The target is a Spaetzle domain-containing protein from Atta.

Target sequence: MLAKNSSLLHYAYEDVIALSPRLDNEEEPLCLSMERLIRPKTAINVKNQWMYIVQAGKNFFQSIRIEACKEQDGKCRMIDNFAEGYVTMCKQKYIYRELSAISEGGEIVRDYFRLPASCCCHVQFQAIEEKARIRSIS

Starting nanobody, numbered sequentially along the chain: QVQLQESGGGLVQAGGSLRLSCAVSGITFSSYDYYWYRQAPGKQRELVAIISPEGATFYADSAKGRFTISRDNTKNTVYLQMDNLKPEDTAVYYCNAYTYIDNYWGQGTQVTVSS

Predicted complex (target, then binder):
Amino acid sequence: MLAKNSSLLHYAYEDVIALSPRLDNEEEPLCLSMERLIRPKTAINVKNQWMYIVQAGKNFFQSIRIEACKEQDGKCRMIDNFAEGYVTMCKQKYIYRELSAISEGGEIVRDYFRLPASCCCHVQFQAIEEKARIRSIS
Amino acid sequence: QVQLQESGGGLVQAGGSLRLSCAVSGITFSSYDYYWYRQAPGKQRELVAIISPEGATFYADSAKGRFTISRDNTKNTVYLQMDNLKPEDTAVYYCNAYTYIDNYWGQGTQVTVSS
């Protein structure tokens, strides 16, 4: 069991608010996700470099709304016996967001950071060798 | 059940080396960012190092050049190699597994560096 300490949560990285997806009771998503408002303290830019994100006290915060797959690469819900040769899976989609960050030299710079944006069901066709596609008569 | 189990801490003389390990179970190891943090008595917890799933690393200024973070996806283990240790490195070291949904902490391992 992980230690539960309010100082650990406060100190760790971000104030996080879990948000419910805005879906009514007549629509159900094929992929479960969690929508959150986050304040990242570190993030990785388009050049695969970690940077500190500027979060300057009470008067300046860079809050980002994200949507993250609950089970990335898991099978899509509610789809049974999909067409032969196809598989379904939930894929995390990303978007680049511009944020103020601190370079290694300590300067404030603007850069683009890859952040989770949505969770979508994808259908992937599995290749079938041509020799295996012989005419079949049942 | 998610578990992060740190090991490899202990008492070492200044200038010595230690290798910390963090064994991870109950989650898909390869999908997480891993962090090492430390907390000395009476001080705030501070970041030491980060490693991404792709292997990109980051080190706090206090760790640069002396500490190396690594991960082994076949053993589901994160490492922190600490060289040229100094008394100010004395702290409890914590392993942390992070995604935007999940935030898991180990219980920590004590490192004590004597002069």
């Amino acid at each position: 069991m992980l230690a539960k300490n309010s100082s650990l949560l406060h100190y760790a990285y971000e104030d996080v608010i879990a948000l419910s997806p805005r879906l009514d009771n007549e629509e159900e998503p094929l992929c479960l996700s969690m929508e959150r408002l986050i304040r990242p303290k570190t993030a990785i830019n388009v050049k695969n470099q970690w940077m500190y994100i500027v979060q300057a006290g009470k008067n300046f915060f860079q809050s980002i709304r994200i949507e993250a797959c609950k089970e990335q690469d898991g099978k899509c819900r509610m789809i049974d016996n999909f067409a032969e040769g196809y598989v379904t899976m939930c894929k995390q989609k990303y978007i680049y967001r511009e944020l103020s960050a601190i370079s290694e030299g300590g300067e404030i710079v603007r850069d683009y950071f890859r952040l989770p944006a949505s969770c979508c069901c994808h259908v992937q066709f599995q290749a079938i060798e041509e020799k295996a596609r012989i005419r079949s008569i049942s | 059940q998610v578990q992060l189990q740190e090991s490899g801490g202990g008492l070492v003389q200044a200038g010595g080396s230690l290798r910390l390990s963090c064994a991870v179970s109950g989650i898909t190891f390869s999908s997480y960012d891993y962090y090492w943090y430390r907390q000395a008595p009476g001080k705030q917890r501070e970041l030491v190092a980060i490693i991404s799933p792709e292997g990109a690393t980051f080190y706090a200024d206090s760790a640069k050049g002396r500490f190396t973070i690594s991960r082994d996806n076949t053993k589901n283990t994160v490492y922190l190699q600490m060289d040229n240790l100094k008394p100010e490195d004395t702290a409890v070291y914590y392993c942390n597994a992070y995604t935007y949904i999940d935030n898991y902490w180990g219980q920590g391992t004590q490192v004590t560096v004597s002069s």

Every structure and outcome here is a computed view of the interface, not a laboratory measurement.

Round 1. What does S31T do in the binder's CDR1, starting from a design whose position on the target is uncertain?

Prediction: The modelled interface improves, and S31T enters the running best. Thr31 adds a methyl group but makes no consistent contact with the target, so its contacts do not explain the gain.

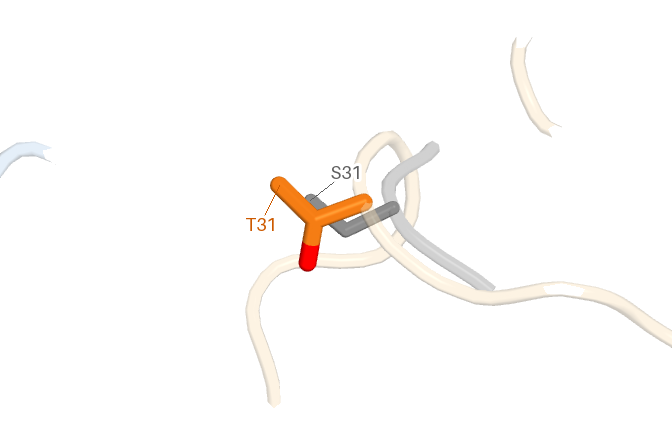
S31T, with no target residue near enough to draw; close-ups show the old side chain in gray, the new in orange and target residues in blue. Here and below, any dashes link polar atoms that lie close in one sampled model; the text counts only contacts that most of the models share.

Round 2. How does I50F/Y100R fare? In CDR2, Ile50 rests against target Thr42 and Trp50. In CDR3, Tyr100 touches target Ile38, Ile66, Leu115 and Pro116, and its backbone hydrogen-bonds to Arg36.

Prediction: The pair is strongly disfavored by the calculation and is dropped. The binder can no longer be placed reliably. Phenylalanine may crowd target Trp50, and arginine brings charge to a nonpolar patch, but their effects cannot be separated.

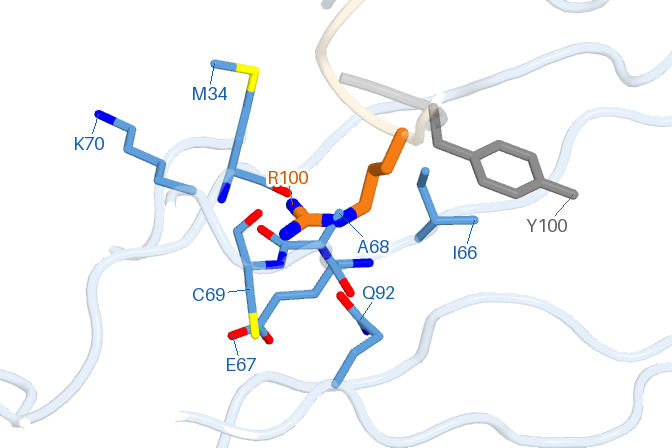
Y100R, overlaid on the earlier pose, near target Met34, Ile66, Glu67 and Lys70.

Round 3. What if I50H alone replaces the isoleucine beside target Thr42 and Trp50?

Prediction: This swap is predicted to be very damaging, leaving no dependable binding geometry, so Ile50 stays. A flat, polar ring is probably a poor substitute for a branched hydrocarbon here.

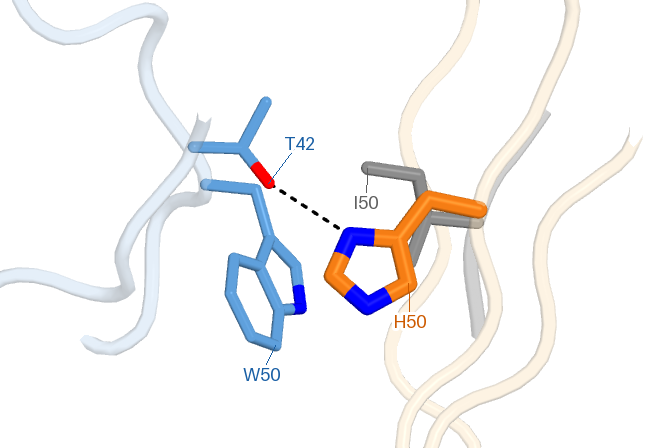
I50H beside target Thr42 and Trp50.

Round 4. Binder Ser52 touches target Trp50, and binder Phe58 lies against Trp50 and Tyr52. What follows from S52P/F58P in CDR2?

Prediction: The modelled interface deteriorates sharply, with no clear placement, and neither swap is kept. Proline restricts the backbone and removes its amide hydrogen, so either change could distort CDR2.

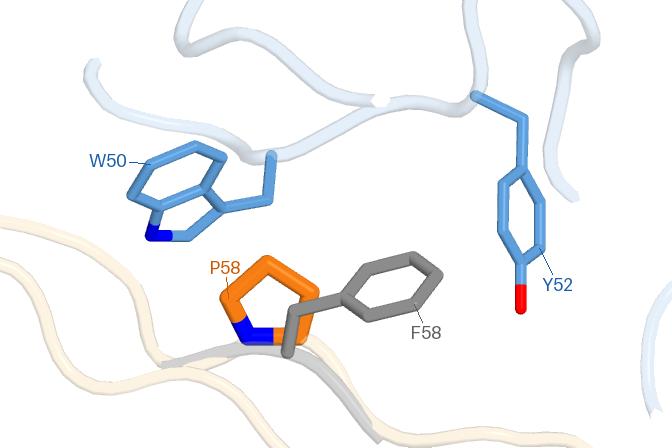
F58P, overlaid on the earlier pose, with target Trp50 and Tyr52.

Round 5. How about A56L/F58V? The backbone of binder Ala56 hydrogen-bonds to target Trp50, while Phe58 meets target Trp50 and Tyr52.

Prediction: The pair is predicted to weaken binding greatly and is discarded. The new contacts are uncertain. Valine may be too short to reach the target's aromatic rings, although leucine could also contribute to the loss.

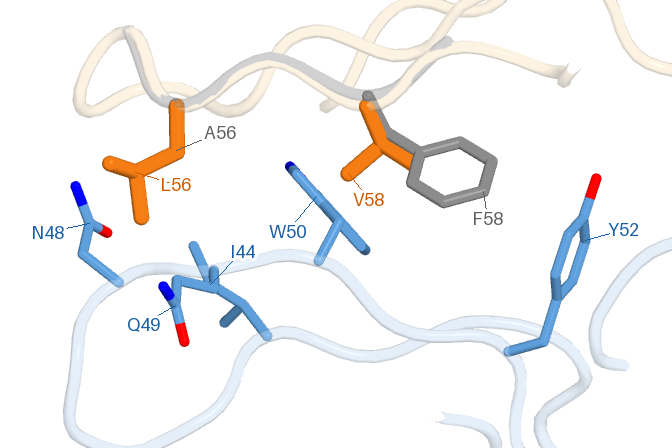
A56L/F58V, overlaid on the earlier pose, with target Ile44, Asn48, Trp50 and Tyr52.

Round 6. What happens with F58V/I101Y, which changes both Phe58, next to target Trp50 and Tyr52, and CDR3's Ile101, next to target Met34 and Ala68?

Prediction: The calculation heavily disfavors it and finds no convincing arrangement, so the running best stands. Valine at 58 is again a suspect, but it is not tested alone, and tyrosine may be too bulky at 101.

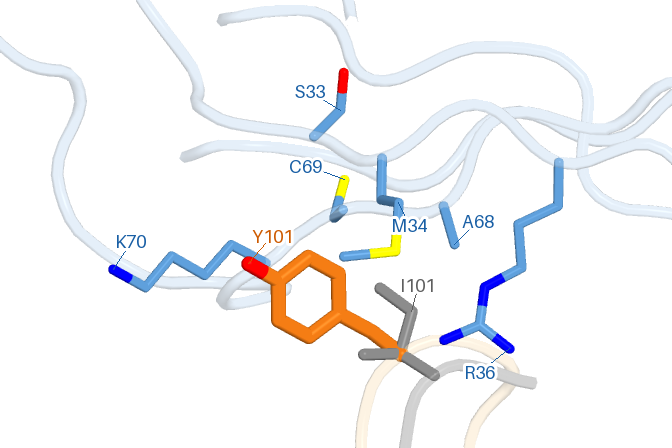
I101Y among target Met34, Arg36, Ala68 and Lys70.

Round 7. What does S52R do where the binder's small serine sits against target Trp50?

Prediction: The swap is predicted to be severely damaging, and Ser52 remains. The binder's position becomes unclear. Arginine may lack room, and its charge could be unwelcome near target Arg114.

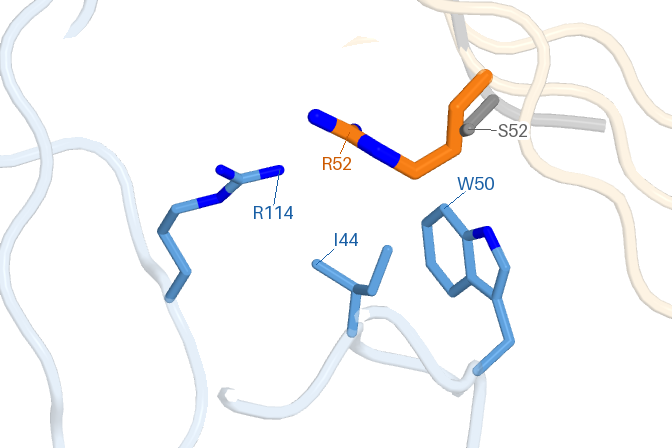
S52R with target Ile44, Trp50 and Arg114.

Round 8. And S52F, which puts an uncharged ring in place of that same serine by target Trp50?

Prediction: The modelled interface deteriorates badly, and the swap is rejected. Again no reliable complex emerges. Since charged and nonpolar replacements both do poorly, size seems a likelier problem than charge alone.

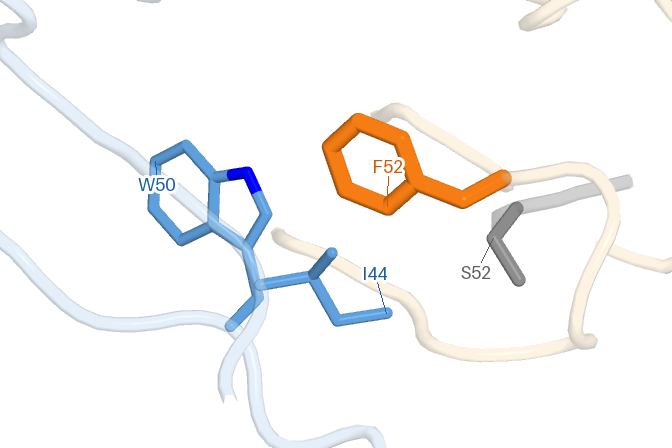
S52F beside target Ile44 and Trp50.

Round 9. Binder Tyr35 in CDR1 only grazes target Thr42 and Trp50, while Ile101 contacts target Met34 and Ala68. What comes of Y35V/I101W?

Prediction: Binding is predicted to weaken greatly, and both swaps are left behind. There is no trustworthy placement to inspect. A large ring at 101 may fit poorly, as suspected in round 6, but losing Tyr35 could also remove support within the binder.

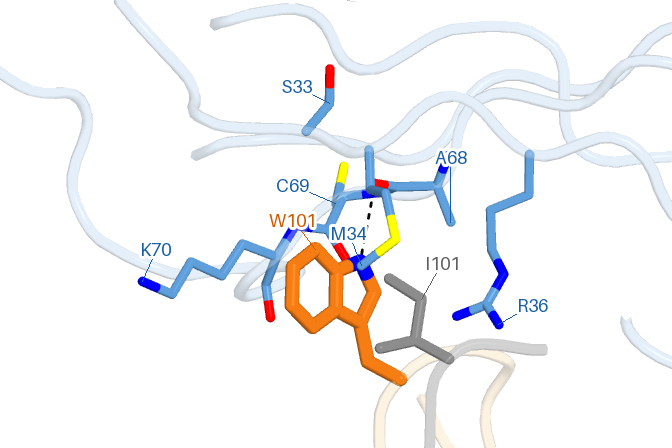
I101W with target Met34, Arg36, Ala68 and Lys70.

Round 10. What is the effect of F58M, exchanging the ring that lies against target Trp50 and Tyr52 for a flexible chain?

Prediction: The swap is predicted to be advantageous and joins the running best. Met58 keeps those neighbors and adds target Thr42 and Met51. The binder also shifts: its Tyr37 hydrogen-bonds to the backbone of target Tyr11, its Asn96 hydrogen-bonds to target His10, and its Tyr98 touches that histidine. A long, pliable nonpolar chain may let the whole face settle more closely.

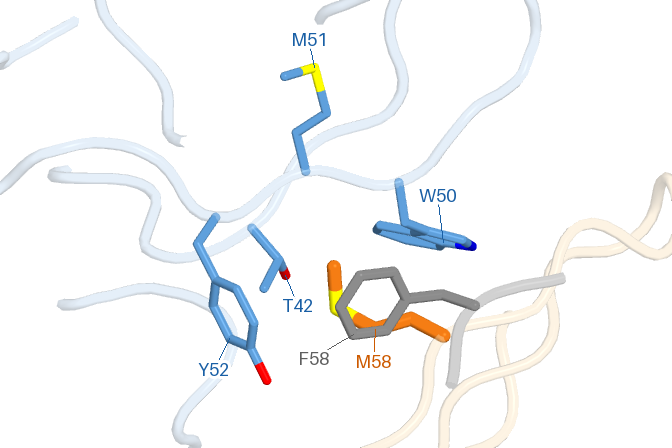
F58M with target Thr42, Trp50, Met51 and Tyr52.

Round 11. Binder Ile101 now touches target Met34, Ala68 and Lys70. What does moving its branch point with I101L do?

Prediction: The swap is predicted to be tolerated, with no clear gain, and is not adopted. Leu101 adds contact with target Arg36, but the hydrogen bonds from binder Tyr37 and Asn96 disappear, as does contact between binder Tyr35 and target His10. These changes may cancel out.

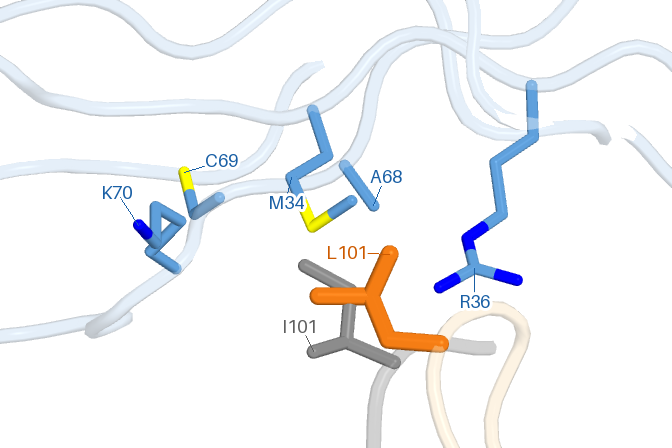
I101L among target Met34, Arg36, Ala68 and Lys70.

Round 12. How does A56I fare, given that binder Ala56 touches target Asn48 and hydrogen-bonds through its backbone to Trp50?

Prediction: It is predicted to strengthen binding and is carried forward. Ile56 preserves both interactions and also nestles against target Ile44 and Trp50. The added nonpolar contact apparently outweighs losing the hydrogen bond from binder Tyr37 to target Tyr11.

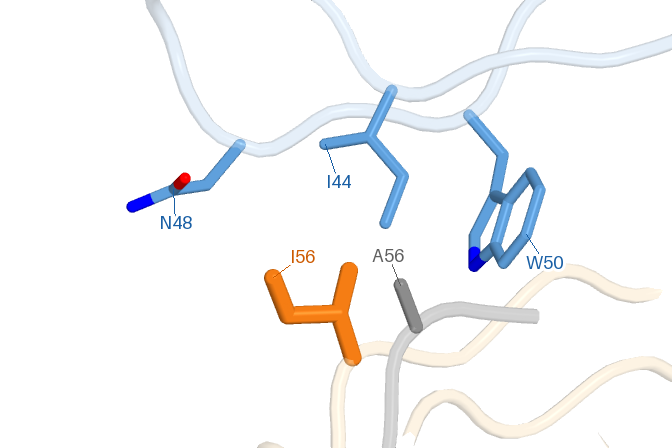
A56I with target Ile44, Asn48 and Trp50.

Round 13. What about T99N/I101L in CDR3? Thr99 has no lasting contact with the target, whereas Ile101 now meets target Met34, Arg36, Ala68 and Lys70.

Prediction: The pair is favored by the calculation, and both swaps enter the running best. Leu101 retains those contacts and adds a hydrogen bond from its backbone to target Arg36, while Asn99 finds no regular partner on the target. The binder moves, and its Tyr37 hydrogen-bonds to the backbone of target His10. The new bonds may explain the gain, but I101L alone is neutral in an earlier background, so neither swap can take sole credit.

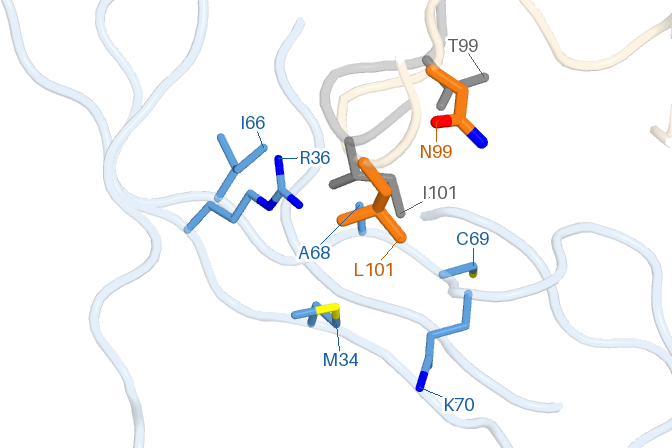
T99N/I101L with target Met34, Arg36, Ile66, Ala68 and Lys70.

Round 14. Binder Tyr98 leans on target Tyr13. What happens when Y98W enlarges the ring?

Prediction: The modelled interface is about as good as before, so Tyr98 stays. Trp98 reaches target His10 as well as Tyr13 and the binder repositions, but the extra contact brings no evident benefit.

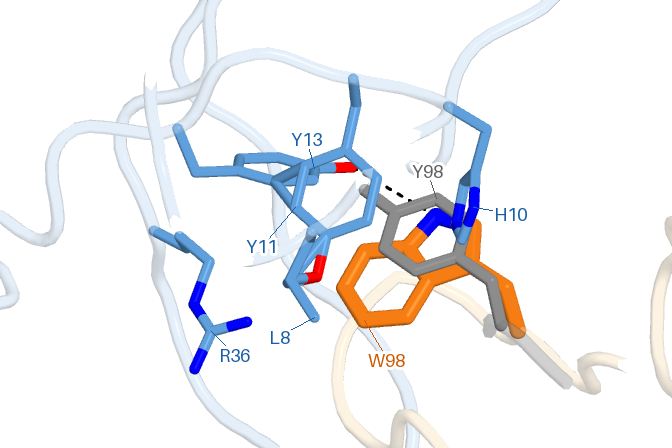
Y98W near target His10, Tyr11 and Tyr13.

Round 15. In this updated binder, what does I50Y do where isoleucine still contacts target Thr42 and Trp50?

Prediction: The swap is predicted to be highly damaging, and Ile50 is retained. The binder has no well-defined placement. Together with histidine and the phenylalanine-containing pair, this suggests that the site suits a branched aliphatic chain better than a ring.

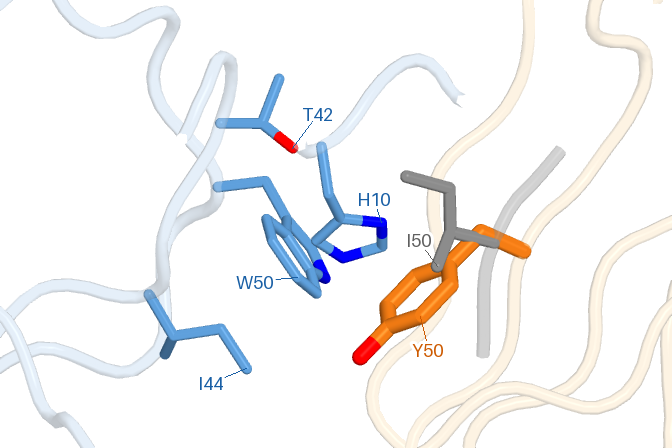
I50Y with target His10, Thr42, Ile44 and Trp50.

Round 16. What results from D102L, which removes the charge from a CDR3 residue with no persistent target contact?

Prediction: The calculation is essentially indifferent, and Asp102 remains. Leu102 also makes no stable contact. As the binder shifts, its Leu47 meets target Tyr52 and its Tyr100 loses the backbone hydrogen bond to target Arg36, plausibly an even trade.

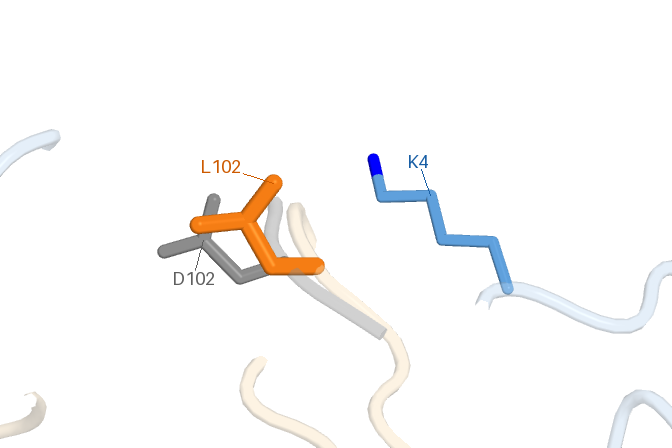
D102L with target Lys4.

The best design overall carries S31T/A56I/F58M/T99N/I101L. The calculation favors it far above the start, though confidence in its interface is only moderate.

Final sequence: QVQLQESGGGLVQAGGSLRLSCAVSGITFSTYDYYWYRQAPGKQRELVAIISPEGITMYADSAKGRFTISRDNTKNTVYLQMDNLKPEDTAVYYCNAYNYLDNYWGQGTQVTVSS

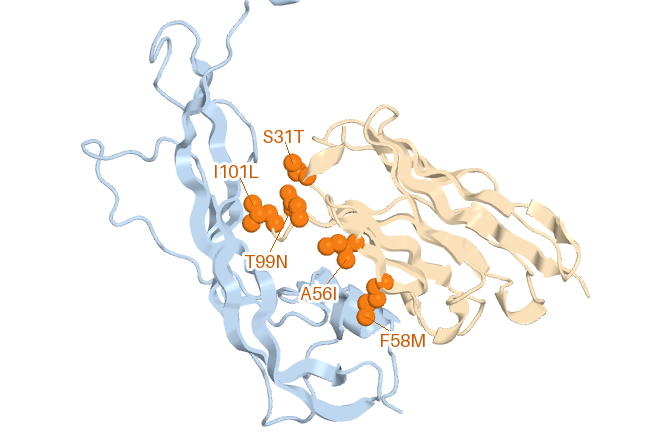
The final complex, with the target in pale blue, the binder in pale orange and side chains that differ from the start as orange spheres.

The predictions favor a binder whose CDR2 gathers around target Trp50: branched, nonpolar Ile50, small Ser52, Ile56 reaching toward target Ile44, and flexible Met58 extending to target Met51 and Tyr52. In CDR3, the favored design sets aromatic Tyr100 against target Ile38, Ile66 and Pro116, and aliphatic Leu101 against target Met34 and Ala68. Both hydrogen-bond through their backbones to target Arg36.

Around these patches, binder Tyr37 engages target His10, Thr31 now touches target Gln72, and position 98 accepts tyrosine or tryptophan against target Tyr13. Binder Glu54 and Asp61 form modelled salt bridges with target Arg114 and Lys4, respectively, though no swap tests them.

The predictions argue most clearly against rings at binder position 50 and large side chains at 52. Proline at 52 or 58, valine at 35 or 58, arginine at 100 and large aromatics at 101 also merit caution, but that evidence comes only from paired swaps.